Side-chain swaps in a nanobody against a bacterial NADH-dependent dehydrogenase

The starting design is a 126-residue nanobody that sits against the strands of a bacterial NADH-dependent dehydrogenase, making contact mostly through its CDR3 loop. All structures and binding effects described here come from computation, and none has been measured.

The target sequence, which may be one domain of the enzyme, is: MPVQDVVWDTIAANSSSDWFIHGYSDTEAVVFSIVVFPGTGEGVPYPEAHATLTQGESFQHVDGTQAYKIYIQNNAPFNSCDVHVLAIVESL

The starting nanobody is: QVQLVESGGGLVQPGGSLRLSCAASGFTSGSFARHSLGWFRQAPGQGLEAVAAIGGFDGDIYYADSVKGRFTISRDNSKNTLYLQMNSLRAEDTAVYYCAATGSRFFRSPDDYRYWGQGTLVTVSS

Predicted starting complex, target first:
Amino acid sequence: MPVQDVVWDTIAANSSSDWFIHGYSDTEAVVFSIVVFPGTGEGVPYPEAHATLTQGESFQHVDGTQAYKIYIQNNAPFNSCDVHVLAIVESL
Amino acid sequence: QVQLVESGGGLVQPGGSLRLSCAASGFTSGSFARHSLGWFRQAPGQGLEAVAAIGGFDGDIYYADSVKGRFTISRDNSKNTLYLQMNSLRAEDTAVYYCAATGSRFFRSPDDYRYWGQGTLVTVSS
Repeated sequence: MPVQDVVWDTIAANSSSDWFIHGYSDTEAVVFSIVVFPGTGEGVPYPEAHATLTQGESFQHVDGTQAYKIYIQNNAPFNSCDVHVLAIVESL
Repeated sequence: QVQLVESGGGLVQPGGSLRLSCAASGFTSGSFARHSLGWFRQAPGQGLEAVAAIGGFDGDIYYADSVKGRFTISRDNSKNTLYLQMNSLRAEDTAVYYCAATGSRFFRSPDDYRYWGQGTLVTVSS
């Protein structure tokens, strides 16, 4: 299964971020996942690596182009997180 | 808090050269190298135009047709710096030039970019 790196983001404590991910055809199935790393140097003694990915929106153009809206919530209450978003892409 | 600061703008005669620099700060350790970077410009009364960009994921390079062969984009990840070498400058290159960065693999449109510099003015005039 092909895996594509699509986003790197840094999200402040207890905050969210969003991205449009685009460039896929209507013949591709796309699933997103995240890898989360804790922020450092913030004076927090046990920084958390904890985030939630939500895919909020998909849309199609009449020409078959696909775009996706994703949301990422950093659930760590006192530290930032670095987030790496991956797309798993499979031709239909 | 990511900051991007452009420098190297100024007044230059047609046919001349300038080198723009963009110093980045506030990226977490090692993350600058993973970001896609771009130069954008805006002439008075005009919209924002992509000039050149480097993908952070695959290192792919984009140039607008109007600058191909004249401008060269490069980056130095050890110095957190982006460059634009502008040769054979023309009056139509007169604009404010902006450095931009994004964590996205997609890097050819201004809408792909999250972090923006304040801009540096380039004037090409006799």

Residues are numbered sequentially along each chain, without an antibody numbering scheme. In the binder's CDR3, G103 and R105 form backbone-to-backbone hydrogen bonds with target W8 and V6, respectively, much as neighboring strands do in a sheet. Binder S104, F106, D112 and R114 reach the target stretch from S17 to Y24, while R34 in CDR1 and F57 in CDR2 both lean on target W8. Each new design makes one swap in the best design so far, called the incumbent.

The first swap is R34M, which replaces the CDR1 arginine lying against target W8. Here's what it does to this binder: it lowers the predicted affinity. The variant cannot be placed reliably on the target, so its contacts are unknown. Arginine's flat, charged tip often pairs well with a tryptophan ring, and methionine may be a poor substitute for it.

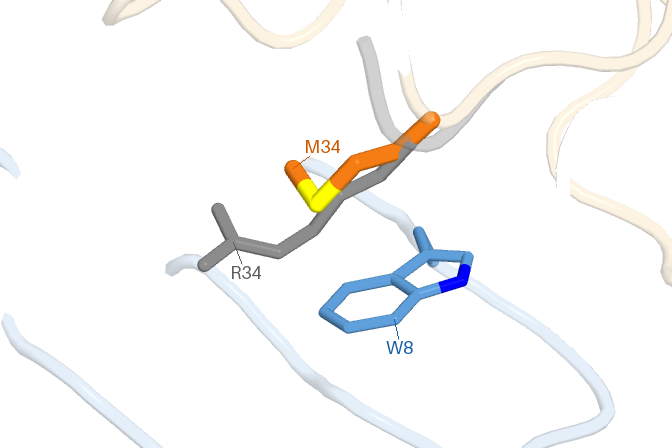
The R34M swap beside target W8, with the old side chain in gray, the new one in orange and the target in blue. These views use one predicted model apiece and draw its polar contacts as dashes; the text counts only contacts that most of the models share.

R105S shortens a CDR3 residue that rests against target Q4, D5 and V6 and hydrogen-bonds to the backbones of D5 and V6. The binder bearing R105S is predicted to stick to the target worse than the incumbent. No trustworthy arrangement of the complex emerges. Serine could in principle keep the backbone pairing with V6, so the loss suggests that the long side chain also contributes.

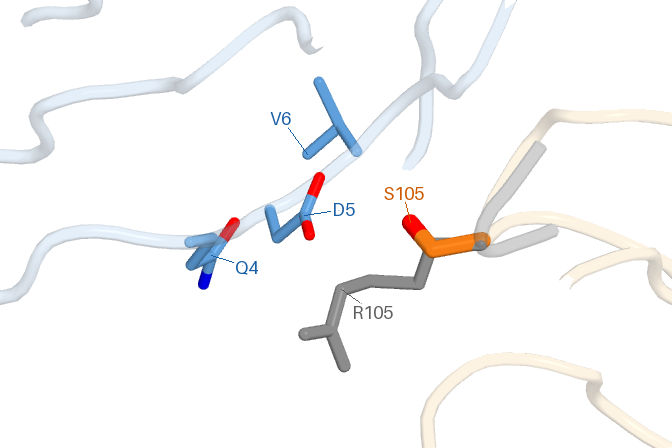
The R105S swap with target Q4, D5 and V6.

G103Y puts an aromatic ring on the CDR3 glycine whose backbone pairs with target W8. This variant's affinity is estimated to be far lower than the incumbent's. Its position on the target is too uncertain to read contacts from. A plausible explanation is that the two backbones approach closely here and leave little room for a tyrosine.

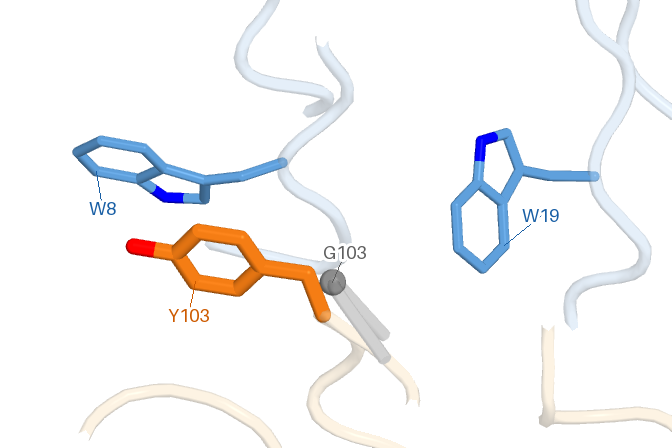
The G103Y swap with target W8 and W19.

In CDR2, F57K replaces a phenylalanine that lies along target D5, V6, V7 and W8. What F57K does, basically, is reduce predicted binding, and the starting design remains the incumbent. Again there is no dependable pose to inspect. A flexible, charged lysine probably covers this largely nonpolar stretch less well than a broad ring.

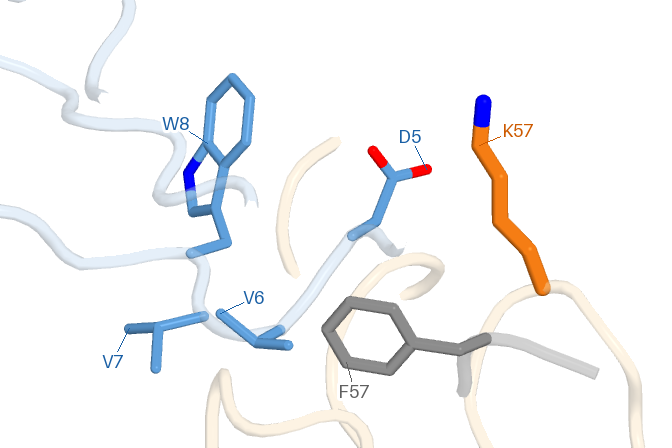
The F57K swap with target D5, V6, V7 and W8.

S109Y changes a CDR3 serine that has no lasting contact with the target. If the binder takes on S109Y, its engagement with the target is expected to be enhanced. The tyrosine reaches target H22, H61, V62 and D63, apparently spanning a gap that serine is too short to cross. S109Y is carried forward, and this design becomes the incumbent.

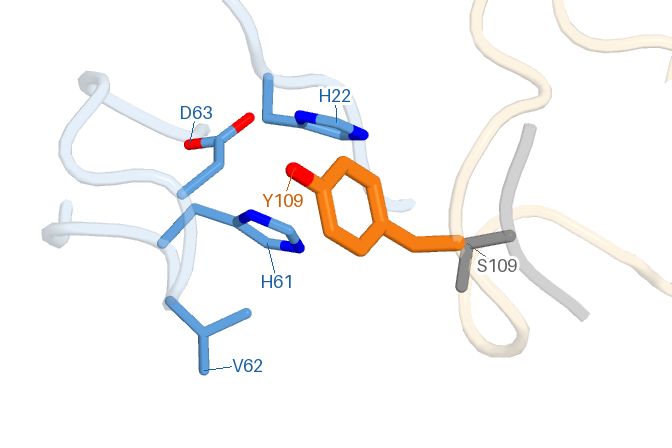
The S109Y swap with target H22, H61, V62 and D63.

F106N exchanges a CDR3 ring, which in the incumbent touches target V6, I21 and H22, for a small amide. Here's what the swap does: it raises the predicted affinity by a large margin. N106 stays against target H22 and adds a hydrogen bond to its backbone, while binder D111 loses contact with target F20. The likely lesson is that this spot offers a backbone polar group, and satisfying it is worth more than covering the area with a hydrophobic ring. The incumbent now carries both S109Y and F106N.

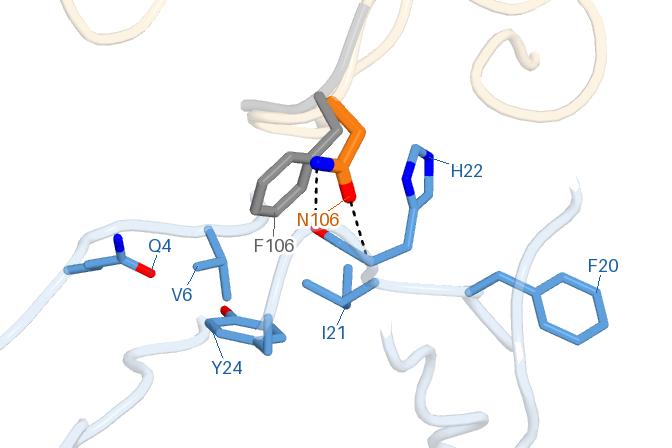
The F106N swap with target Q4, V6, F20, I21, H22 and Y24.

R114K alters a CDR3 arginine that forms a salt bridge with target D9, hydrogen-bonds to S17 and the backbone of D18, and lies against W19. The binder bearing R114K is predicted to stick about as well as the incumbent, and the swap is not adopted. Lysine keeps the bond to target D18 and the contact with W19, but loses the links to D9 and S17. Those links therefore seem dispensable, at least while a long, positive side chain remains.

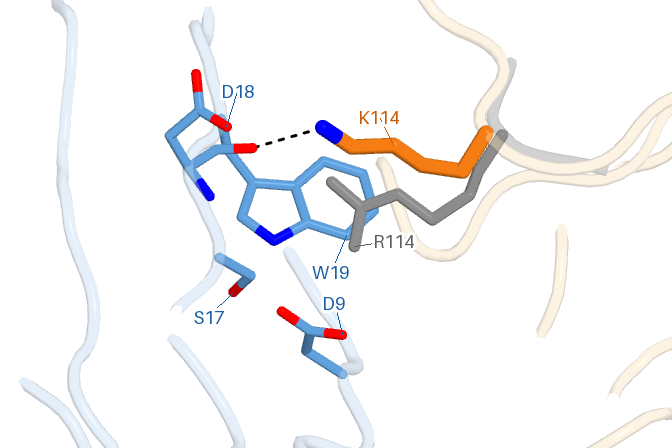
The R114K swap with target D9, S17, D18 and W19.

D112H replaces the CDR3 aspartate that touches target H22 and hydrogen-bonds to it. The variant's affinity is estimated to be lower than the incumbent's. The new histidine still bonds to target H22 and also meets F20. Elsewhere, binder F57, N106 and D111 gain contacts with target W8, I21 and F20, respectively, while binder Y109 loses target D63. These contacts do not readily explain the drop, though a compact carboxylate may be the better partner for the target histidine.

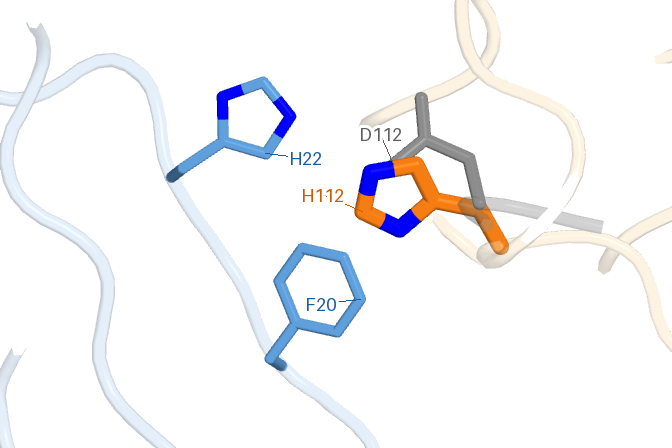
The D112H swap with target F20 and H22.

R114L puts a nonpolar residue in place of the arginine that reaches target D9, S17, D18 and W19. Its basic effect is to reduce modelled binding. Leucine keeps only the contact with W19, and gains by binder F57 on target W8 and binder D111 on target F20 do not compensate. Read alongside the lysine design, this suggests that position 114 needs a positive charge, a hydrogen bond to the target D18 backbone, or both.

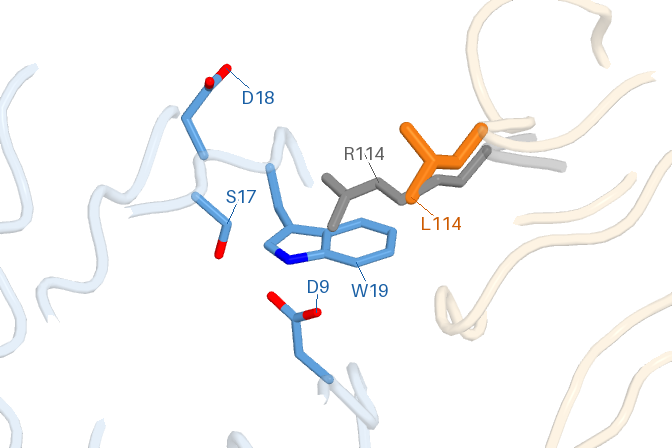
The R114L swap with target D9, S17, D18 and W19.

G103A adds just a methyl group to the glycine paired with the backbone of target W8. If the binder takes on G103A, its engagement is predicted to be impaired. Alanine preserves the pairing and touches target D9 and W19, and binder F57 picks up target W8. The added contact at 103 may really be crowding, or the loop may need a backbone shape that glycine adopts more easily.

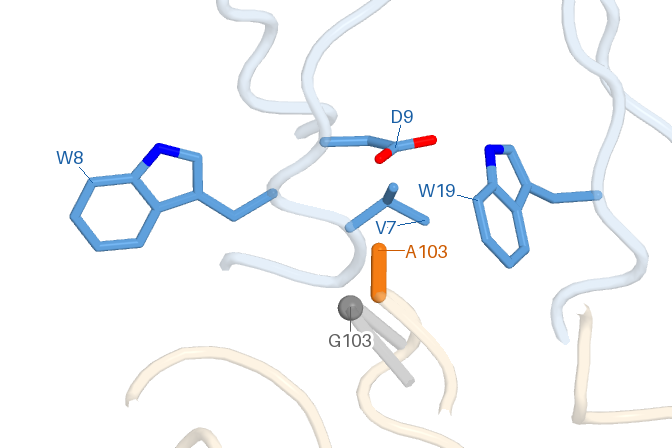
The G103A swap with target V7, W8, D9 and W19.

F57N places a short polar side chain in CDR2, where the incumbent's ring covers target D5, V6 and V7. Here's what that does to the binder: it sharply lowers the computed affinity. Asparagine only grazes target D5 and leaves both valines. Together with the lysine result at this position, that points to a need for a broad hydrophobic surface against this strand.

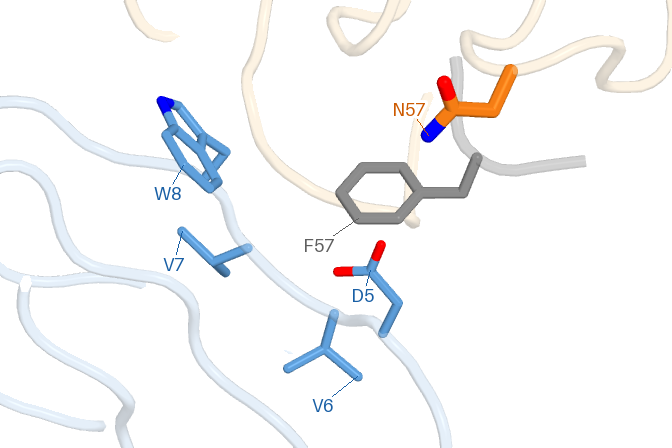
The F57N swap with target D5, V6, V7 and W8.

N106D turns the CDR3 amide that rests on target H22 and bonds to its backbone into an acid of nearly the same shape. The binder bearing N106D is expected to hold the target less well than the incumbent. Aspartate keeps those contacts, but the surroundings shift: binder R105 gives up its hydrogen bond to the target D5 backbone for bonds to target Y24 and the H22 backbone, and binder D111 meets target F20. The new negative charge may be drawing the neighboring arginine away from a more useful position.

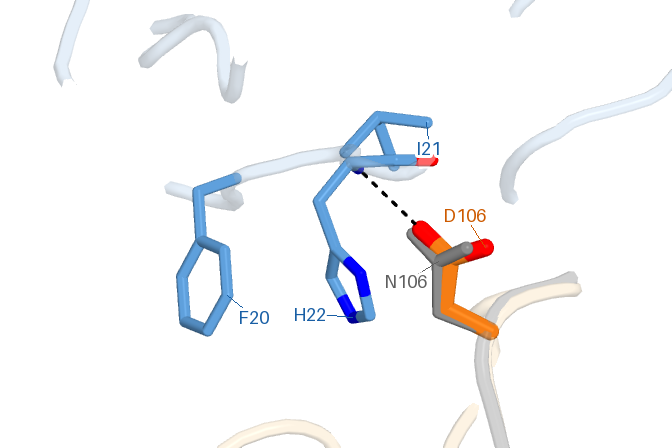
The N106D swap with target F20, I21 and H22.

D112T substitutes a neutral, branched residue for the aspartate bonded to target H22. The variant's estimated affinity is below that of the incumbent. Threonine loses H22 and settles against target F20, as does binder D111. Since histidine keeps a bond to H22 and also falls short, aspartate's charge or geometry probably matters beyond the mere presence of a hydrogen bond.

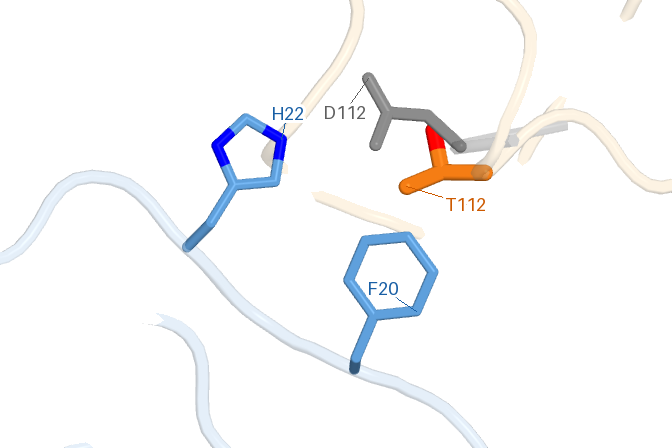
The D112T swap with target F20 and H22.

G103L tries a larger aliphatic side chain at the glycine that pairs with target W8. What G103L does, in short, is greatly reduce predicted binding. The backbone bond survives and leucine touches target W8, D9 and W19, while binder F57 and D111 gain target W8 and F20, respectively. A heavier penalty than with alanine fits the idea that space here is tight, and it shows why added contacts need not mean a better fit.

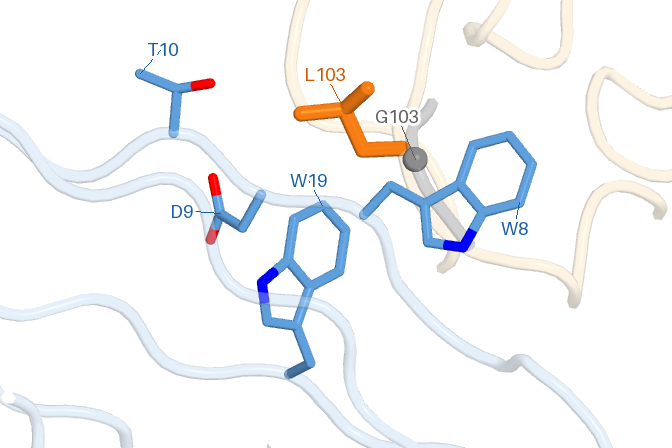
The G103L swap with target W8, D9, T10 and W19.

G103V gives the same glycine, opposite target W8, a side chain that is shorter than leucine and branches next to the backbone. With this swap, the binder's engagement is expected to be severely impaired. Valine also keeps the backbone bond and contacts target W8, D9 and W19. Every replacement tried here loses ground, and alanine loses least, so bulk is the likeliest cause, perhaps along with lost backbone freedom.

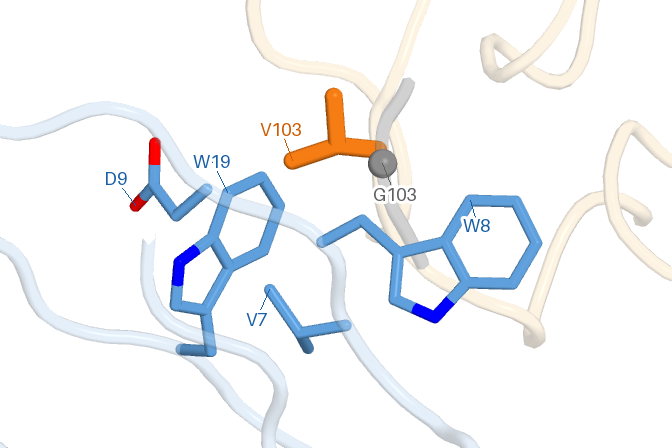
The G103V swap with target V7, W8, D9 and W19.

Y109K puts a positive charge in CDR3 where the incumbent's tyrosine lies against target H22, H61 and D63. Here's its effect on the binder: predicted affinity falls steeply. Lysine forms a salt bridge with target D63 but loses both histidines, while binder F57 gains target W8. Given that serine also does worse than tyrosine, the ring's contact with the histidines seems to be what counts, and a charge pair does not replace it.

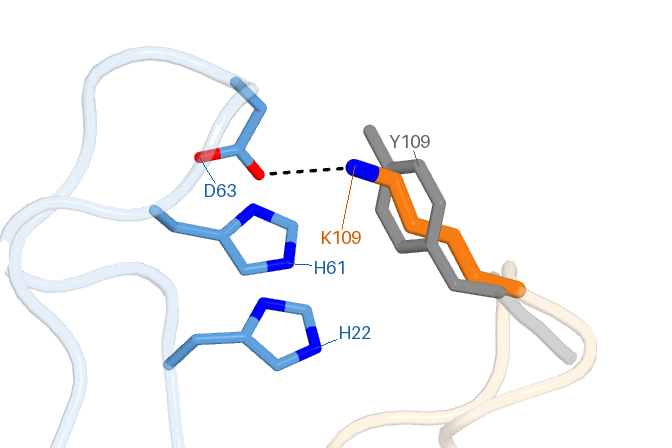
The Y109K swap with target H22, H61 and D63.

The best design overall is the starting nanobody with S109Y and F106N. It is predicted to bind far better than the start, although confidence in its modelled interface is only moderate.

Its sequence is: QVQLVESGGGLVQPGGSLRLSCAASGFTSGSFARHSLGWFRQAPGQGLEAVAAIGGFDGDIYYADSVKGRFTISRDNSKNTLYLQMNSLRAEDTAVYYCAATGSRNFRYPDDYRYWGQGTLVTVSS

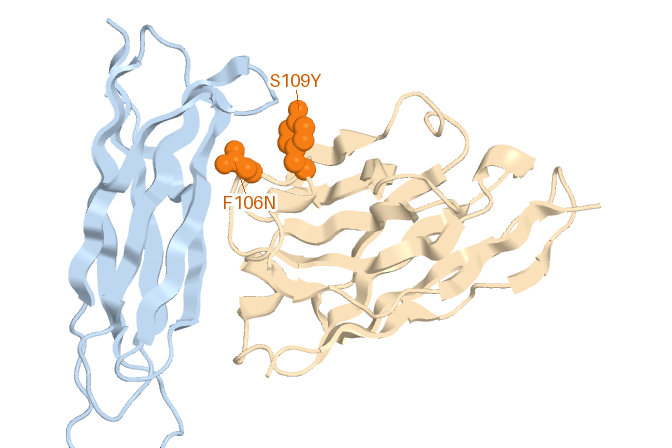
The whole final complex, with the target in pale blue, the binder in pale orange and the side chains introduced by F106N and S109Y as orange spheres.

For this target, the predictions favor a binder whose CDR3 backbone pairs with target V6 and W8, with glycine at binder position 103 and arginine at 105. They favor aromatic rings at two binder positions: phenylalanine at 57, over target D5 to V7, and tyrosine at 109, against target H22, H61 and D63. Target H22 is also best served by small polar partners, a neutral asparagine at binder 106 for its backbone and an aspartate at 112. Binder position 114 accepts arginine or lysine, either of which reaches the target D18 backbone and W19, and arginine is preferred to methionine at 34, beside target W8.

The changes to avoid in the binder, according to the same predictions, are added bulk at 103, polar or charged replacements for the rings at 57 and 109, and shortening 105 to serine. Phenylalanine or aspartate at 106, histidine or threonine at 112, and leucine at 114 are also disfavored. Several of these swaps add contacts and still lower the predicted affinity, so a new contact is best judged by whether the side chain's size and chemistry suit that part of the target.